The target is a Streptomyces protein described as the cytotoxic translational repressor of a toxin-antitoxin stability system, and the sequence here may be just one domain of it. Its binding site is a set of strands carrying hydrophobic side chains, bordered by polar residues, loops and part of a helix.

Target sequence: MTYELIVPPSIQRQIAGFPVGDQAELIAFFDRLPDECEQITEPRGLEVPDSPVRMRIKGLSRLVVTVLLNDTTITVTVIEITEPHGD

The starting binder is a helical minibinder of 93 residues: SPAERAVAFIRRLVERRLEEAGDDPRAEQAAEVRLHFLEALPDARTLEWFARLWERVQARYPERSPDDQVDALFYRSMGPLGGDPELAARFAQ

The predicted pose of the binder on its target:
């Protein structure tokens, strides 16, 4: 099953501010999300029964990406990028 | 629909927080994450699910301000283990 990737404009602006190595790593991850989102991400917390959405995370070398899978619309939305060692 | 009106009200509260964040990047990010979450719920099924969760939160915390109820809502919808520790202490019960 192929999900449609949605990267909100504010997330796009955030990415543009990262070092080029981080940007390249994010692009490689985003390229895999439509076809492999379940295989390359982990559940964030306990799965809520009967929820039509699933929140998942991926740890990269320096960044953590949070995505939301909507299984009704078959979309994967990037909702947050954080630095776990940031302030 | 009632679900659409409820989610619109919730969106307005989150948008107000984004406006009030000013130049505070952490407050801005917190509000934007919630808006991105809401944008991922465009269809009737997800809207009805979220509106029902909102009703349960209002029933659980009837004395809390709308702002506190919205915090509880996003804590419950984004997963109990991934929540802010302060929010977990306030709304885990």
């Amino acid at each position: 099953m192929t999900y449609e990737l949605i990267v909100p404009p504010s997330i796009q602006r955030q990415i543009a501010g990262f070092p080029v190595g981080d940007q390249a790593e994010l692009i490689a991850f985003f390229d895999r999300l439509p076809d492999e989102c379940e295989q390359i991400t982990e559940p964030r917390g306990l799965e809520v029964p009967d929820s039509p959405v699933r929140m998942r995370i991926k740890g990269l070398s320096r960044l953590v990406v949070t995505v939301l899978l909507n299984d009704t619309t078959i979309t994967v939305t990037v909702i947050e990028i954080t630095e776990p060692h940031g302030d | 629909s009632p679900a659409e009106r409820a989610v619109a009200f919730i969106r307005r509260l989150v948008e107000r927080r984004l406006e009030e964040a000013g130049d505070d990047p952490r407050a801005e990010q917190a509000a934007e994450v919630r808006l991105h979450f809401l944008e991922a719920l465009p269809d009737a099924r997800t809207l009805e699910w979220f509106a029902r969760l909102w009703e349960r939160v209002q029933a659980r915390y009837p004395e809390r301000s709308p702002d506190d109820q919205v915090d509880a809502l996003f804590y419950r919808s984004m997963g109990p283990l991934g929540g802010d520790p302060e929010l977990a202490a306030r709304f885990a019960q």

All the structures and effects described here come from computer prediction, not from measurement. Each design is built from the best one so far, the current lead, and compared with it.

## Design 1: F37E and E39R

With F37E and E39R in the binder's second helix, predicted affinity falls sharply, and the starting design remains the lead. F37 originally rests against the target's M55 and L68, while E39 only grazes target P8. The variant cannot be placed reliably, so its contacts are unknown. Putting a charge on a hydrophobic patch is a plausible cause, though the two substitutions are not tested separately.

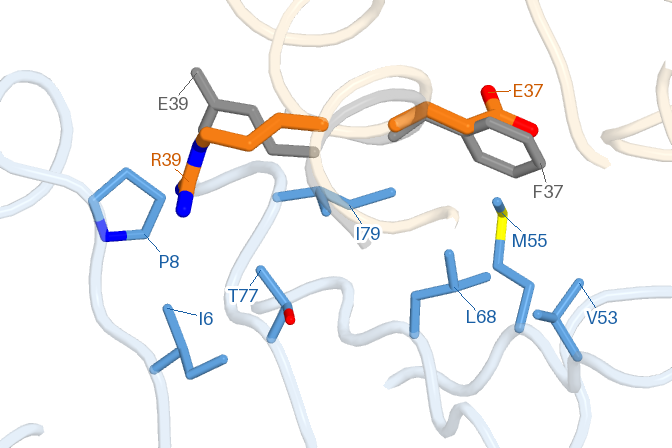
F37E and E39R laid onto the earlier pose, with old side chains gray, new ones orange and target residues, including P8, M55 and L68, blue. In every panel, a dashed line is a polar contact in that particular model; only those that persist from model to model count as bonds in the text.

## Design 2: Q29Y

Q29Y, in helix 2, is predicted to destabilize the complex and is dropped. The glutamine only brushes target E80 and I81, whereas tyrosine lies against E80 and hydrogen-bonds to it. Binder L81 gains contacts with target R44 and E80, but binder V33 loses E80, so the large ring may disturb useful packing nearby.

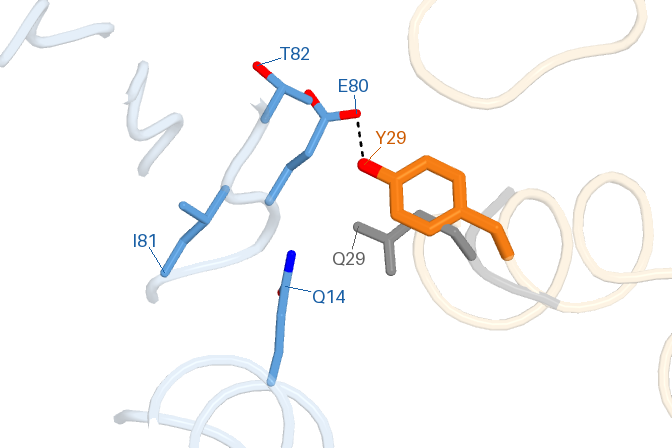
Q29Y beside target Q14, E80, I81 and T82.

## Design 3: Q29H

Q29H leaves predicted affinity about the same, so the lead keeps its glutamine. Histidine makes the same kinds of contact with target E80 as tyrosine, this time without costing binder V33 its packing. An added hydrogen bond evidently does not guarantee a gain.

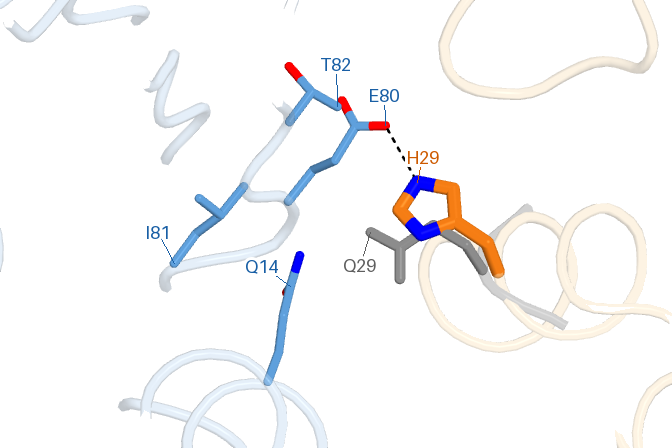
Q29H with target Q14, E80, I81 and T82.

## Design 4: E32L and L81F

Pairing E32L in helix 2 with L81F in a loop makes no real difference to predicted affinity, and neither is kept. Binder position 32 hardly reaches target S10 with either side chain. At 81, phenylalanine retains target G45 and exchanges L46 for R44, to which its backbone also hydrogen-bonds. The trade looks roughly even.

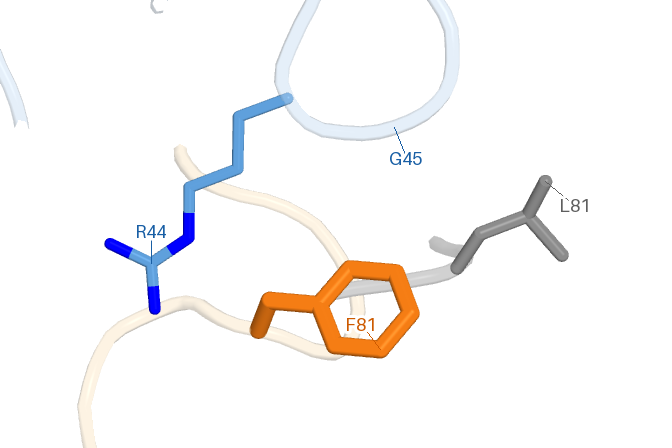
L81F near target R44 and G45, with the old binder laid onto the new pose.

## Design 5: V33T

Predicted affinity rises with V33T, in helix 2, and this design becomes the current lead. Valine sits against target E80. Threonine preserves that contact, adds a hydrogen bond to E80 and also touches target I79. The two side chains have nearly the same branched shape, so the likely benefit is a hydroxyl offered to the carboxylate with no extra bulk.

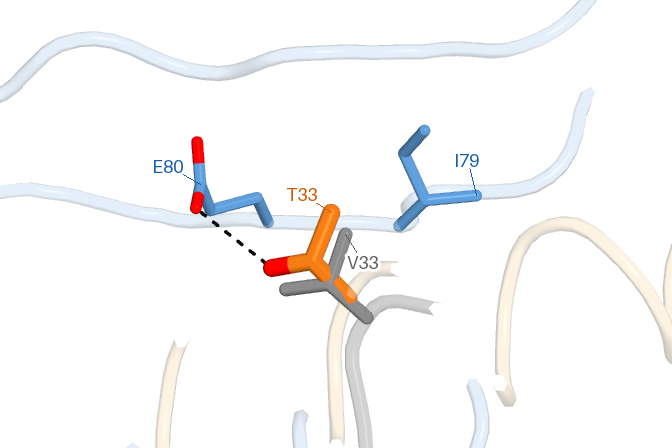
V33T next to target I79 and E80.

## Design 6: Q29T and T33N

Together, Q29T and T33N are predicted to destabilize the complex greatly, and both are discarded. In the current lead, Q29 hydrogen-bonds to the backbone of target I81, a link the shorter threonine loses. Binder N33 still bonds to target E80 but no longer meets I79, and binder A40 comes away from target L68. Either substitution could be responsible.

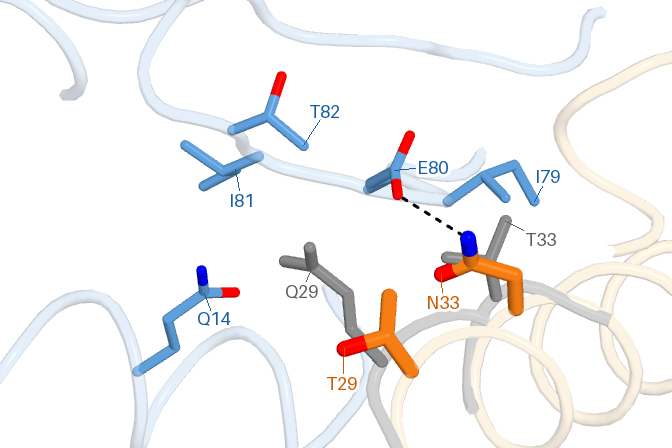
T33N and Q29T among target I79, E80 and I81.

## Design 7: T33Y

T33Y alone brings a steep fall in predicted affinity, so threonine stays. Tyrosine still touches target I79 and E80, but the hydrogen bond to E80 is gone. Since valine also lacks that bond, the size of the loss suggests that the bulky ring is a poor fit as well.

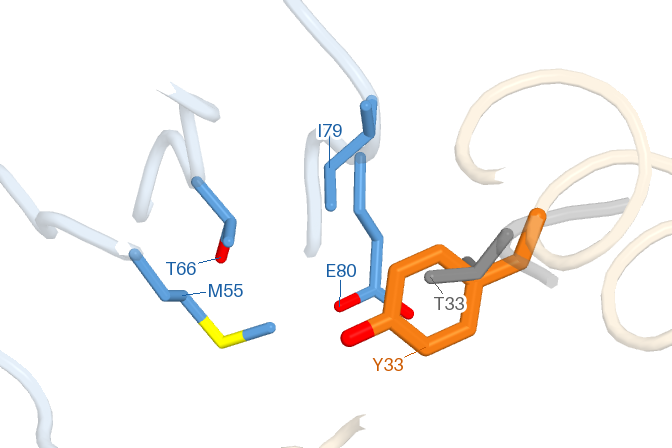
T33Y with target M55, T66, I79 and E80.

## Design 8: H36F and D43L

With H36F in helix 2 and D43L in the following loop, predicted affinity falls far below that of the lead, which stands. Binder H36 nestles against target P8, I11 and I79 and hydrogen-bonds to S10. Binder D43 bonds to target N70 and touches T72 and T73. No trustworthy pose emerges for the variant, but neither new side chain can form those hydrogen bonds, which may explain the loss.

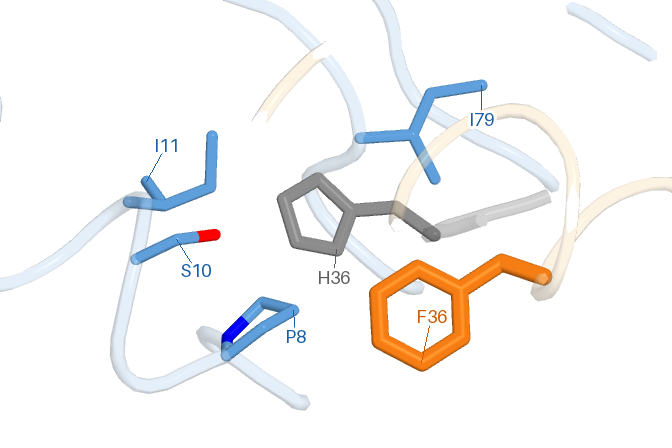
H36F beside target P8, S10, I11 and I79.

## Design 9: T46S and L81S

Two serines, T46S in helix 3 and L81S in a loop, are predicted to stabilize the complex, and both carry forward. Binder position 46 gives up packing against target P52 for a hydrogen bond to N70. Binder L81 has no consistent partner in the previous lead, whereas S81 bonds through its backbone to target R44. Elsewhere, binder L41 gains target V53 and binder T33 loses target I79. The new polar links may help, but the credit belongs to the pair.

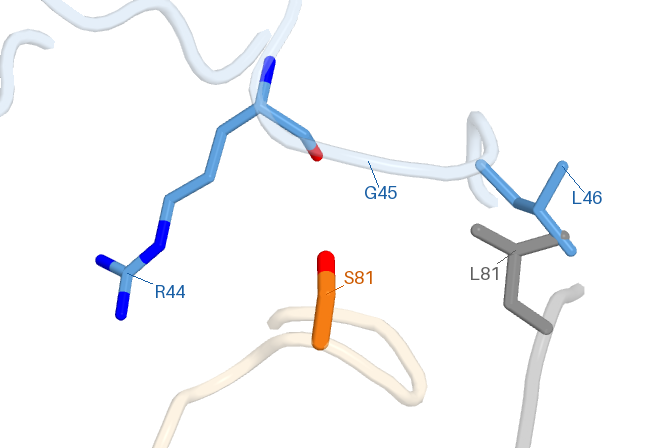
L81S near target R44, G45 and L46, with the old binder laid onto the new pose.

## Design 10: E28R

Predicted affinity holds steady with E28R, which is not adopted. Neither side chain at this helix 2 position makes lasting contact with the target, probably the reason a full charge reversal matters so little.

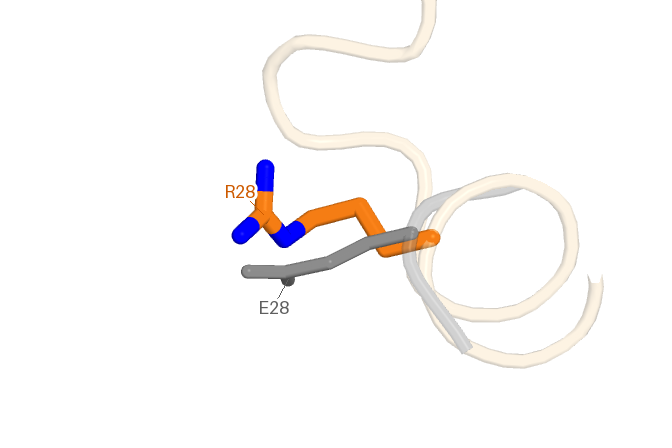
E28R, with no target residue near enough to draw.

## Design 11: S46E and R56K

The helix 3 substitutions S46E and R56K are predicted to destabilize the complex severely, leaving the lead unchanged. Binder position 56 stays off the interface. Binder E46 keeps the bond to target N70 and touches P52, but binder D43 loses its own bond to N70 and its contact with target T73. A second carboxylate may compete with D43, although S46E is not tested alone.

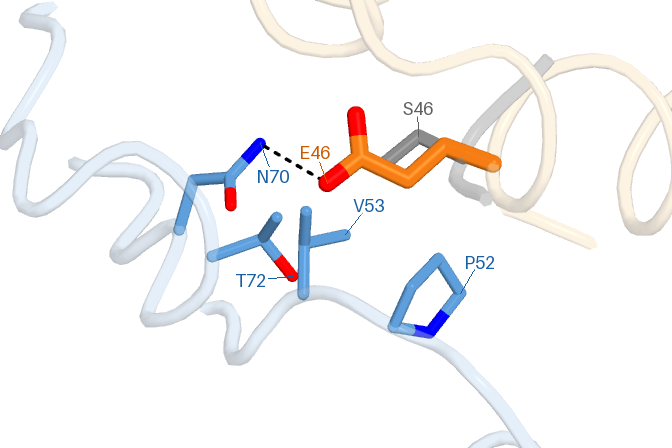
S46E with target P52, V53, N70 and T72.

## Design 12: H36N and S77L

When H36N is combined with S77L in helix 4, predicted affinity rises, giving a new lead. Asparagine loses target I11 but retains P8, I79 and the hydrogen bond to S10, and it adds a bond to the I79 backbone. Binder L77 merely skims target L46 and M55, much as serine skims V48.

Nearby, binder E32 now meets target S10 and forms a salt bridge with R13, and binder E39 settles against target P8. Binder S81 loses its bond to target R44. The compact amide may seat helix 2 better, though a contribution from L77 cannot be excluded.

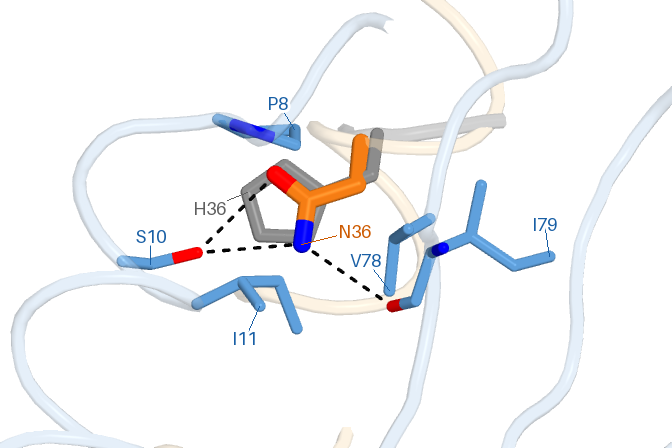
H36N among target P8, S10, I11, V78 and I79.

## Design 13: F37W and F91I

F37W with F91I, in helix 5, leaves predicted affinity essentially level, and the lead keeps both phenylalanines. Tryptophan holds on to target L68 and swaps M55 for V53 and I79, while binder position 91 loses target I57. The hydrophobic patch seems to accept a larger aromatic ring, unless opposing effects are cancelling.

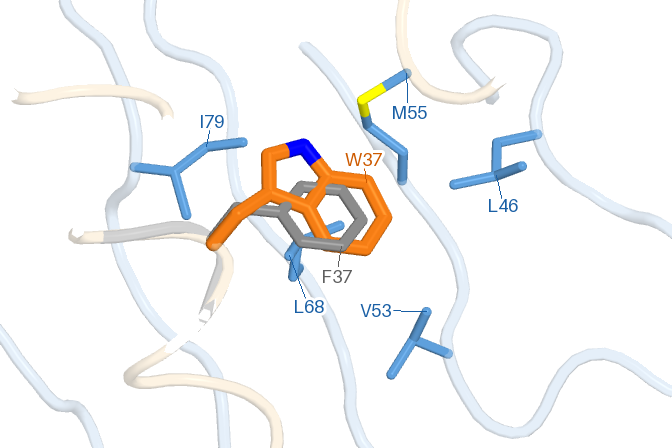
F37W with target V53, M55, L68 and I79.

## Design 14: S46H and M78F

A large fall in predicted affinity follows S46H and the helix 4 substitution M78F, so neither is kept. Binder H46 still bonds to target N70 and adds contact with P52. Binder F78 stays against target M55 but lacks the hydrogen bond that methionine's backbone makes to R44. Binder E39, A40 and P42 also lose packing, hinting that one or both rings shift the binder on its site.

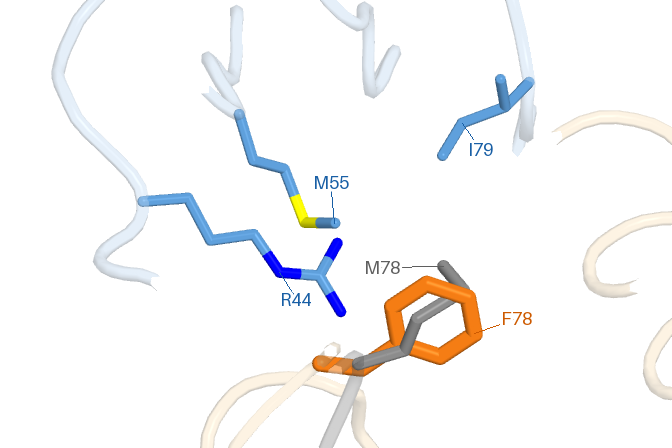
M78F beside target R44, M55 and I79.

## Design 15: N36L

N36L is predicted to destabilize the complex, and asparagine stays. Leucine fits against target P8, I11 and I79 but cannot hydrogen-bond to S10 or the I79 backbone. The contacts made by binder E32 and E39 disappear too. Because the two side chains are similar in size, this single substitution points to the value of the polar group.

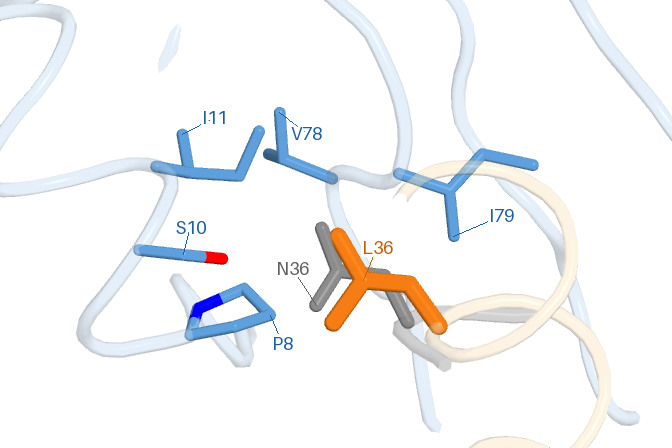
N36L with target P8, S10, I11, V78 and I79.

## Design 16: P42W

Predicted affinity falls with P42W, in the loop between helices 2 and 3, and it is set aside. Proline rests on target T73, while the much larger tryptophan makes only glancing contact with N70 and T73. Binder E39 also loses target P8. Proline's rigidity may help hold this loop in shape.

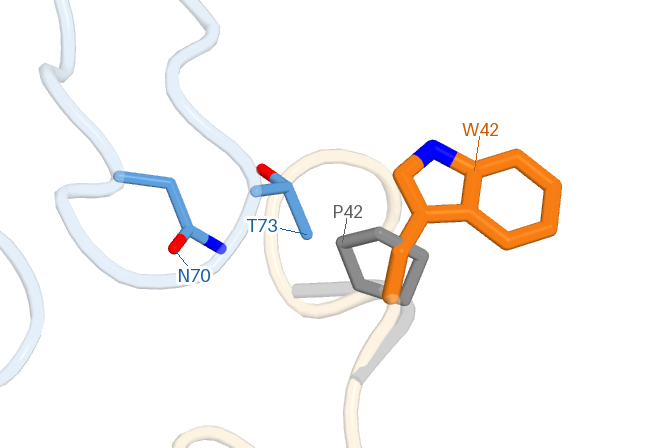
P42W near target N70 and T73.

## What this target wants from a binder

The best design overall is design 12, which carries V33T, H36N, T46S, S77L and L81S. Its predicted affinity is far above that of the start, and its interface is modelled with confidence.

Its sequence: SPAERAVAFIRRLVERRLEEAGDDPRAEQAAETRLNFLEALPDARSLEWFARLWERVQARYPERSPDDQVDALFYRLMGPSGGDPELAARFAQ

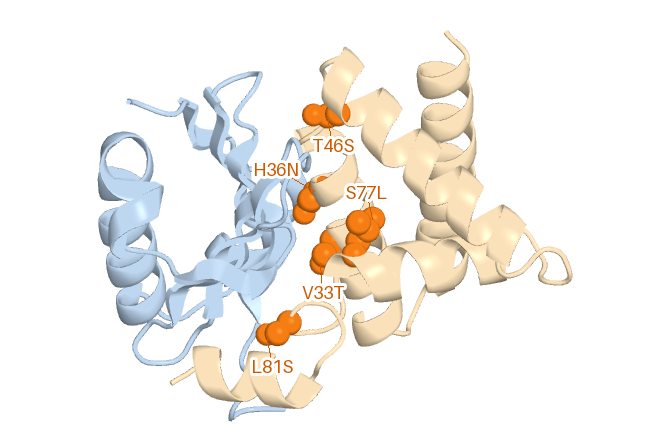
The whole final complex, with the target pale blue, the binder pale orange and side chains that differ from the start as orange spheres.

The predictions favor a hydrophobic center surrounded by compact polar side chains, with helix 2 carrying much of the interface. An aromatic residue at binder position 37 covers the patch around target M55 and L68, supported by binder A40 and M78. Binder W49 lies across target S51, P52 and V53, though it is never varied.

Around that center, the favored choices are threonine at binder position 33, beside target E80, and a hydrogen-bonding residue such as asparagine at 36, bridging target S10 and the I79 backbone. Binder D43 and a small S46 share target N70, with proline preferred at 42.

The predictions argue against tyrosine at 29 or 33, leucine at 36 and tryptophan at 42. With less certainty, because the substitutions come in pairs, they also disfavor a charge at 37, a hydrophobic residue at 43, a larger or acidic one at 46 and a ring at 78. Across this site, small side chains that both fit and hydrogen-bond tend to fare better in the models than added bulk.